The starting design was an 81-residue helical minibinder set against an SRPBCC family protein from a Gammaproteobacteria bacterium. All structures here were computed, and every effect on binding is a prediction, not a measurement.

Target sequence: MAKASVVNEFEVDPNLLWGKVKQFNNMHEHLPSMITSCELQGTGQGAKRICGTENGPILETLQLLDDANMTLEYSIDNEDAPMPVSNYLGTVSVKKLADQQAEFTWSAVFEPKGMPEAEVVAMLEGAFNALQASLVESV

Starting design: MTEEERRARALRRVEALAEREGVPLSLVLAVFGPAYYVYQQDPDYLAEGEEEAEDDGLSEADLRRILRMARANDPAYRRRR

This is the structural model for those sequences.
């Protein structure tokens, strides 16, 4: 079981940031380098997110939505997803440091598939950093 | 050449691309990983007949595509899609 994790601090209202994060939507706006379309089916815990890529879809489920701790967990559901991972569980959280200061964590546990663990971790950390930057900018 | 060696060569080319073009390596790697993973599963995935792929499976057209996609998330580039 491998892990990738990115932790950064941003000068942003933590509640507004969490408000964006928990929408679980619009991934094509935040990771356009990778995601070409995004469809959300349902809202809140149990919602399914269909992310289109040039290489096929990534199907995800919002497994846990914890507003009190500003934390969510999501899975990648399709084994034929164009990602070198299996048994993927992602965790995204926001922590209030001050009124305009947030700690933003994006992490995942997974089994590497078809590529060395270190390369998969670098790929995921790149995506997580890009997602964090875009979501913060959108606040 | 082993699959590991082929991937290592491809990785060195995309690292050089990031440095040459001044795009954050992390963005280039985020694009490269899934694309190369798909190539490993289906070698015909890369556009056949557009440009000759090197021994590592990446053509110059593939490198240009990787760069374009990475720039879509690069704030210094002021994102254009």
């Amino acid at each position: 079981m491998a892990k990738a994790s990115v932790v950064n601090e941003f000068e942003v209202d933590p509640n507004l940031l969490w408000g964006k994060v928990k929408q679980f939507n619009n991934m094509h706006e935040h990771l356009p380098s990778m995601i070409t379309s995004c469809e959300l089916q349902g809202t809140g815990q149990g919602a399914k997110r269909i992310c289109g890529t040039e290489n096929g879809p990534i199907l995800e489920t919002l497994q846990l939505l914890d507003d009190a701790n500003m934390t969510l967990e999501y899975s990648i559901d399709n084994e034929d997803a164009p990602m070198p991972v299996s048994n993927y569980l992602g965790t995204v959280s926001v922590k209030k440091l001050a009124d305009q200061q947030a700690e933003f964590t994006w992490s995942a546990v997974f089994e590497p598939k078809g590529m060395p663990e270190a390369e998969v971790v670098a790929m995921l950390e790149g995506a997580f950093n890009a997602l964090q930057a875009s979501l913060v900018e959108s606040v | 050449m082993t699959e590991e060696e082929r991937r290592a060569r491809a990785l060195r080319r995309v690292e050089a691309l990031a440095e040459r073009e001044g795009v954050p390596l992390s963005l280039v790697l985020a694009v490269f990983g899934p694309a190369y993973y798909v190539y490993q599963q289906d070698p015909d995935y890369l556009a056949e007949g557009e440009e000759e792929a090197e021994d590592d499976g990446l053509s110059e057209a593939d490198l240009r595509r990787i760069l374009r996609m990475a720039r879509a998330n690069d704030p210094a580039y002021r994102r254009r899609r």

The binder's second helix lay across the target, with A30 on target G126 and A127, P34 on target M83 and M123, and Y37 between the target loops at 82–84 and 113–115. From the first helix, R7 formed a salt bridge with target E119. On the third, R65 paired with target E54, and N73 hydrogen-bonded to target H30 and S33. Each design below was compared with the parent sequence, the best one found up to that point.

R81W was predicted to bind far worse. The binder's terminal arginine had made no lasting contact with the target, yet with tryptophan there the complex could not be modelled reliably. The contacts did not explain this.

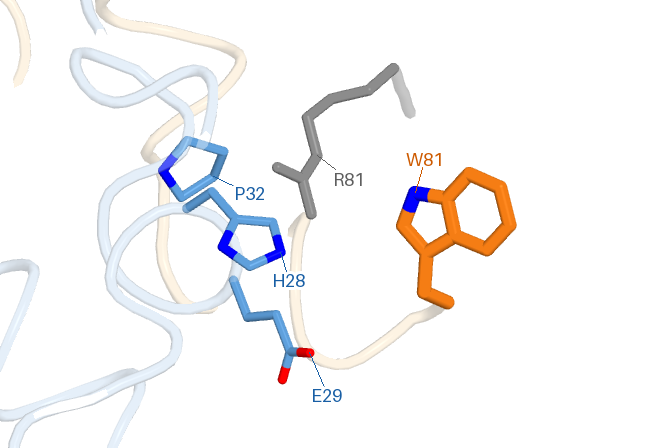
R81W overlaid on the parent's pose near target H28, E29 and P32, with the old side chain gray, the new one orange and target residues blue. Here and below, any dashes link polar atoms that lie close in one sampled model; the discussion ignores those that don't recur across predictions.

R6K underperformed in silico. Binder R6 had no steady partner on the target and lysine kept its charge, but the binding mode became uncertain, for no evident reason.

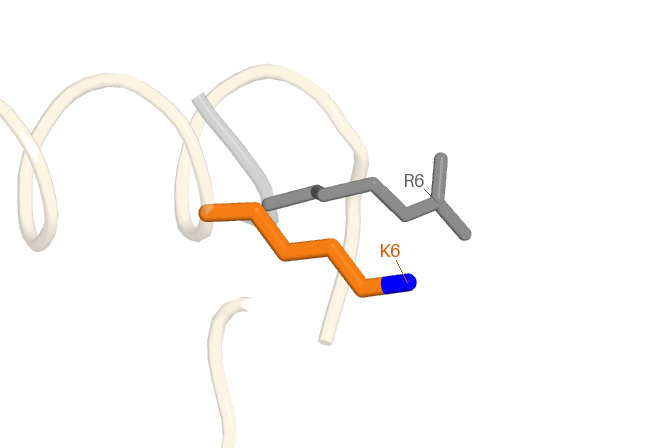
R6K, with no target residue near enough to draw.

Y37L gave a large predicted loss. The tyrosine had rested against target P82, M83, P84, K113, G114 and M115, whereas the leucine design had no dependable pose. A shorter, branched side chain probably could not span the two loops as the flat ring did.

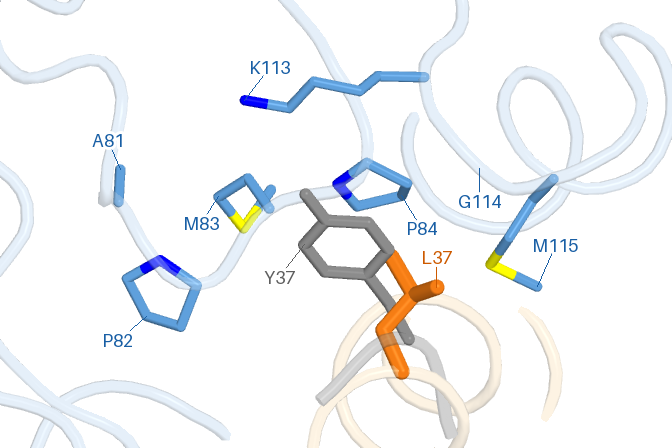
Y37L overlaid on the parent's pose among target residues 81–84 and 113–115.

R7E+V31L was computed to be strongly unfavorable. Binder R7 had met target P116 and E119, V31 had touched target S33, and the double mutant could not be placed with confidence. Glutamate may have been repelled by E119, or leucine may have crowded S33; the two effects were not separated.

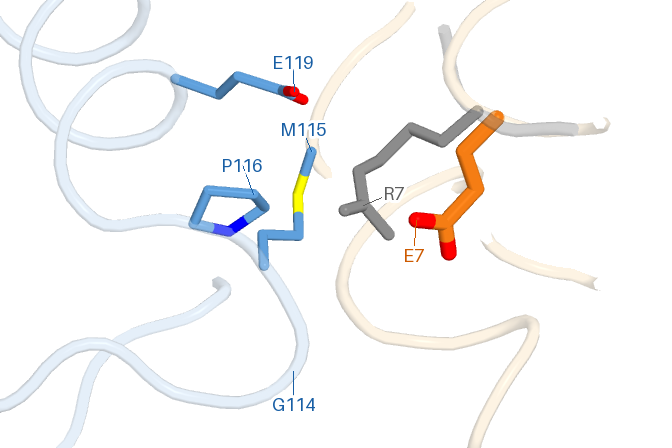
R7E overlaid on the parent's pose beside target P116 and E119.

P34W was expected to be a stronger binder and became the parent sequence. Proline had touched target M83 and M123. Tryptophan kept M123, reached target M34 and hydrogen-bonded to the backbone of target P82, suggesting that this methionine-rich hollow had room for a large ring. Elsewhere, binder L27 gained contact with target A130, while Y45 lost its hydrogen bond to target N55.

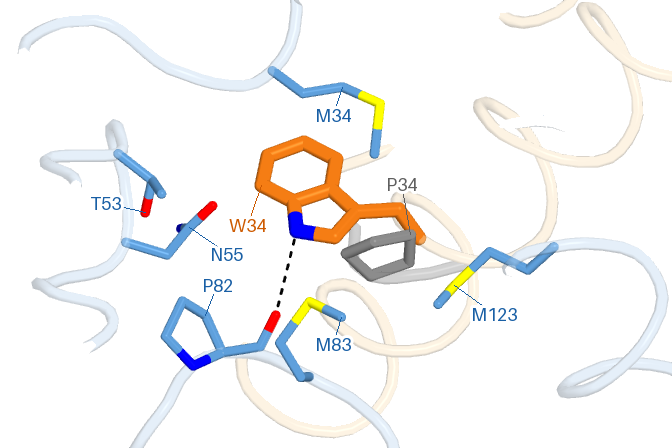
P34W with target M34, P82, M83 and M123.

A30I, made on this new parent, was predicted to bind much worse. Alanine had sat against the target helix at G126 and A127, and with isoleucine no reliable arrangement emerged. Such small residues let helices approach closely, so the added bulk likely held them apart.

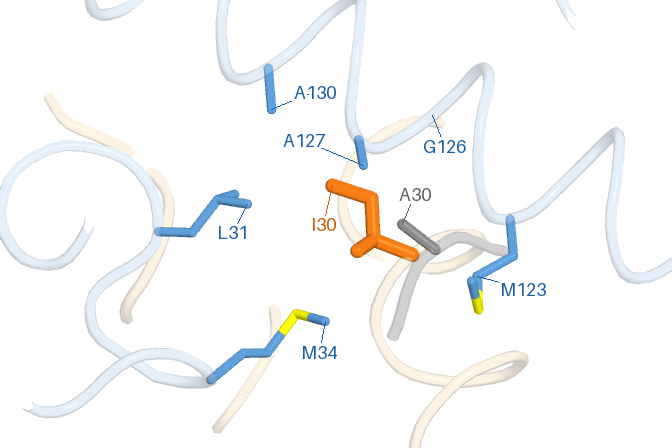
A30I facing target M123, G126, A127 and A130.

R7Q left predicted binding essentially unchanged and was not kept. Glutamine gave up the salt bridge and only grazed target P116 and E119, implying that the charge pair contributed little.

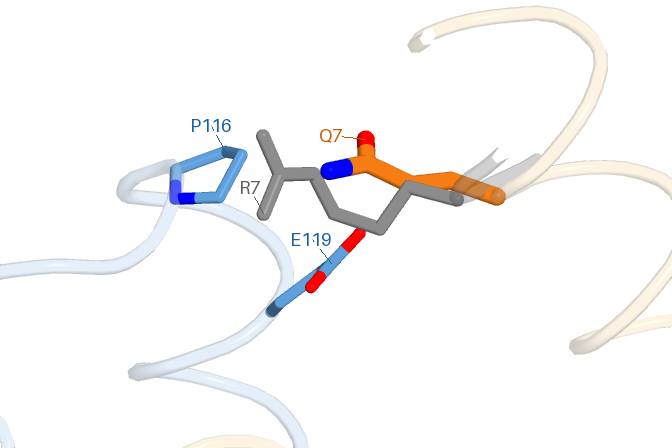
R7Q beside target P116 and E119.

N73V was a predicted loss. Asparagine had touched target L31 and hydrogen-bonded to target S33, including its backbone. Valine met L31 and P32 but could not form those bonds, and binder Q40 also lost its bond to target G114. The short side chain apparently offered too little in exchange.

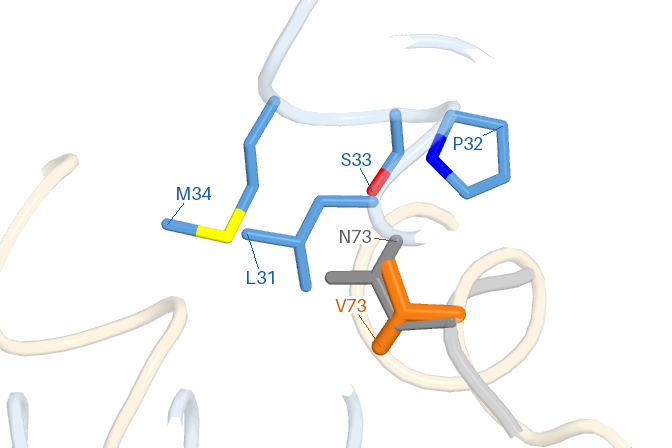
N73V against target L31, P32, S33 and M34.

N73R underperformed badly in silico. The asparagine's contacts with target L31 and S33 gave way to an uncertain pose, perhaps because a long, charged side chain suited these largely nonpolar surroundings poorly.

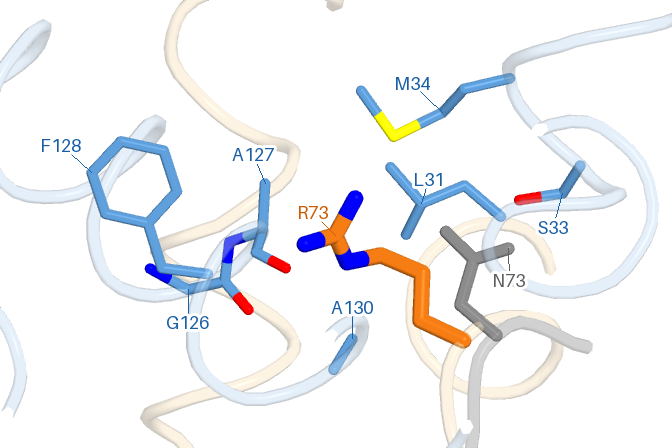
N73R overlaid on the parent's pose near target L31, S33, M34 and A130.

R7H performed about as well as the parent in silico and was not adopted. Histidine touched target E119 and made a hydrogen bond in place of the salt bridge. As with glutamine, a polar residue seemed sufficient.

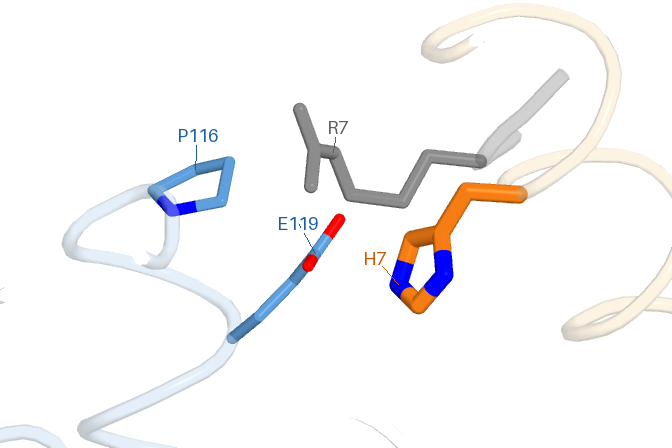
R7H next to target P116 and E119.

A72E was computed to be favorable and was carried forward. Alanine had only brushed target P32 and S33, whereas glutamate lay against S33. No salt bridge appeared, so the benefit may have come from its longer reach.

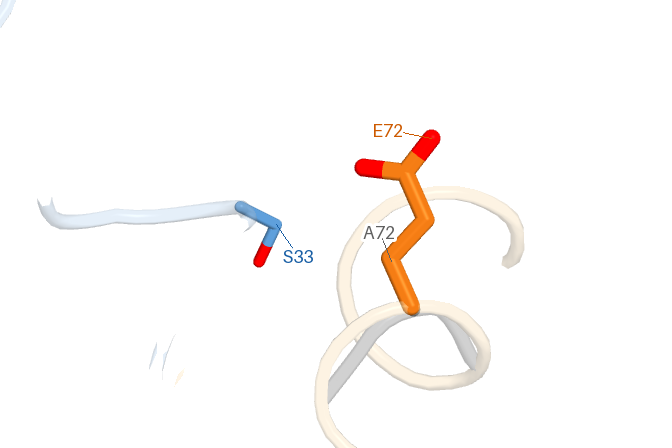
A72E beside target S33.

G33P was expected to be a much weaker binder. Binder G33 had scarcely reached target M115 and M123. Proline did contact M123, but binder R7, L27 and A30 lost target P116, A130 and A127, respectively. Lacking a backbone NH, proline may have distorted the main binding helix.

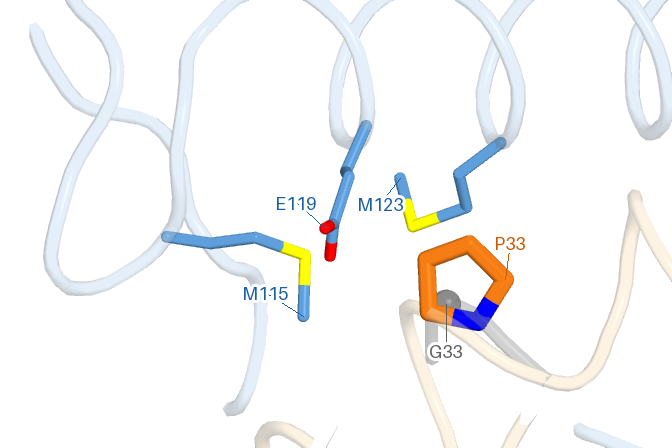
G33P near target M115, E119 and M123.

N73L outperformed the parent in silico and replaced it. Leucine surrendered the hydrogen bonds to target S33 but packed against target L31 and M34, while binder L29 gained target A122. Unlike valine it reached M34, and unlike arginine it carried no charge, which plausibly explained the difference.

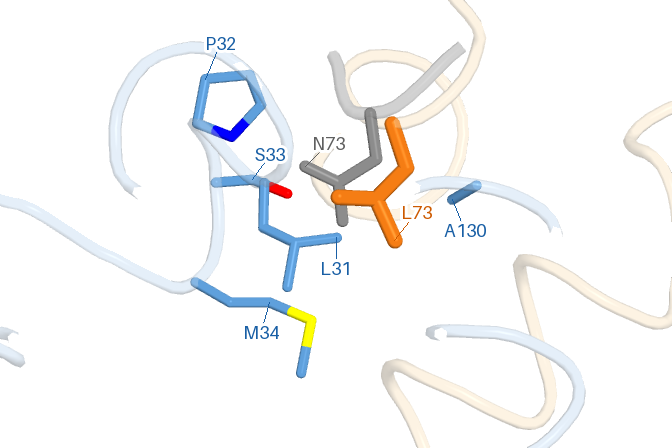
N73L among target L31, P32, S33, M34 and A130.

Y37R was computed to be highly unfavorable. Where tyrosine had nestled between the two target loops, arginine only skimmed target M83, P84 and G114, and the binder shifted position. Together with the leucine result, this pointed to a need for the aromatic ring.

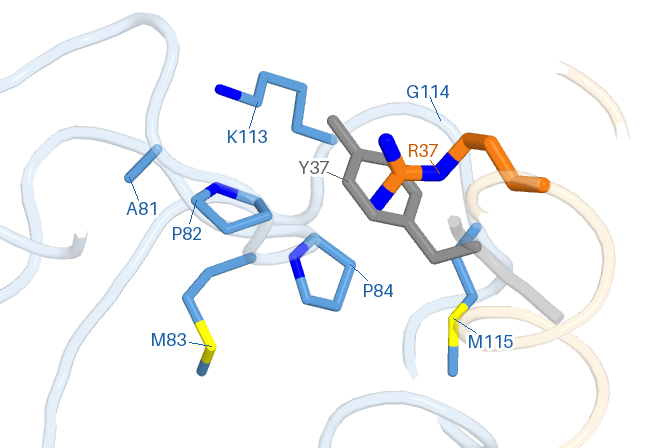
Y37R between target residues 81–84 and 113–115.

G33S brought a large predicted loss. Serine, like glycine, made only glancing contact, here with target M115 and E119. Binder L29 and A30 lost target A122 and A127, although A30 gained M123. A hydroxyl without a hydrogen-bond partner may have been costly beside the methionines.

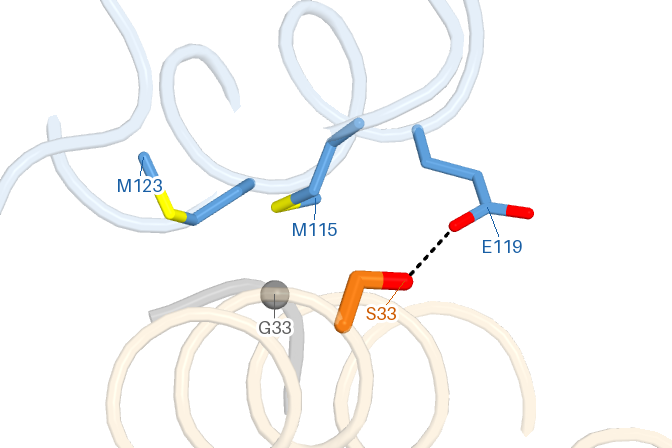
G33S near target M115, E119 and M123.

W34P+L73N was predicted to bind far worse. It restored two starting residues. Binder W34 had by then rested on target M34, T53 and M83, whereas proline touched only M123. Asparagine regained its bonds to target S33 but lost target M34. The result agreed with the earlier separate gains, without showing which reversal cost more.

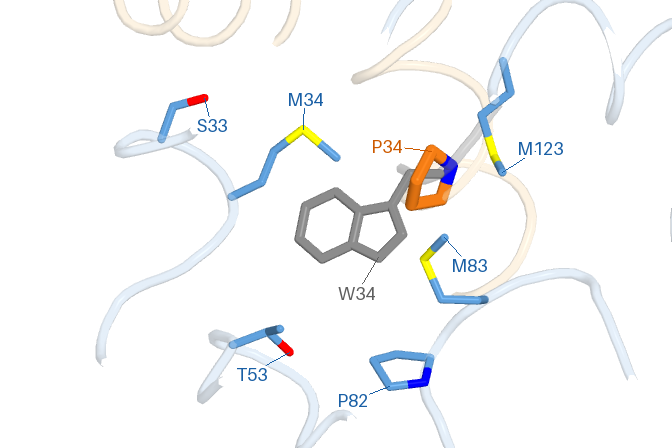
W34P with target M34, T53, M83 and M123.

G33V+L67V was a predicted gain and became the parent sequence. Where glycine had hardly made contact, binder V33 packed against target E119 and M123, and binder Y36 and Y37 picked up target M115 and G114. Neither residue at binder position 67 engaged the target steadily. Valine at 33 may have supplied nonpolar contact without proline's backbone strain or serine's hydroxyl, but neither mutation was tested alone.

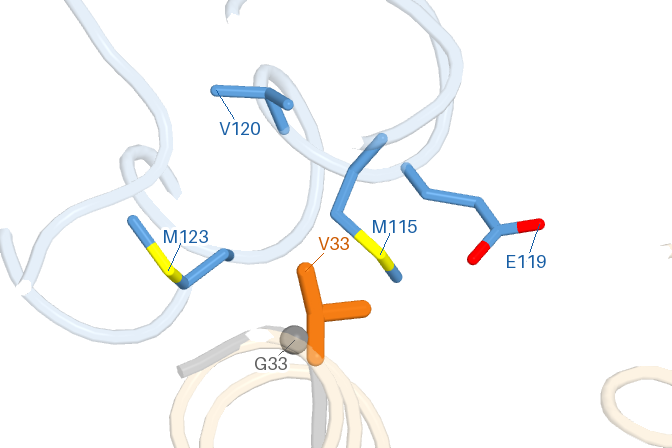
G33V against target M115, E119, V120 and M123.

That design was the best overall, carrying G33V, P34W, L67V, A72E and N73L. It was predicted to bind far better than the start, with a confidently modelled interface.

Final design: MTEEERRARALRRVEALAEREGVPLSLVLAVFVWAYYVYQQDPDYLAEGEEEAEDDGLSEADLRRIVRMARELDPAYRRRR

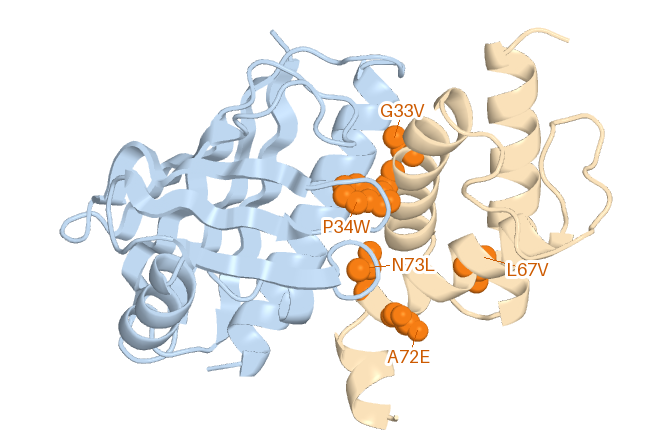
The final complex, with the target pale blue, the binder pale orange and side chains that differ from the start as orange spheres.

The predictions favored a nonpolar core built on the binder's second helix. It held a small residue at 30 against target M123 and G126, tryptophan at 34 among target M34, T53, I58, M83 and M123, and tyrosine at 37 between the two loops. Valine at 33 fitted beside target M123, though it was only tried together with L67V. On the third helix, leucine at 73 against target L31 and M34 was preferred to asparagine's hydrogen bonds. Glutamate was favored at 72, although it held no steady contact in the final model.

Around that core, binder R7, R65 and R79 formed salt bridges with target E119, E54 and E137. Of these only R7 was varied, and it tolerated glutamine or histidine. The predictions disfavored bulk at binder position 30, proline or serine at 33, leucine or arginine at 37, valine or arginine at 73, and the combination R7E+V31L. R6K and R81W also fared poorly, so an arginine without a steady target contact was not necessarily free to change.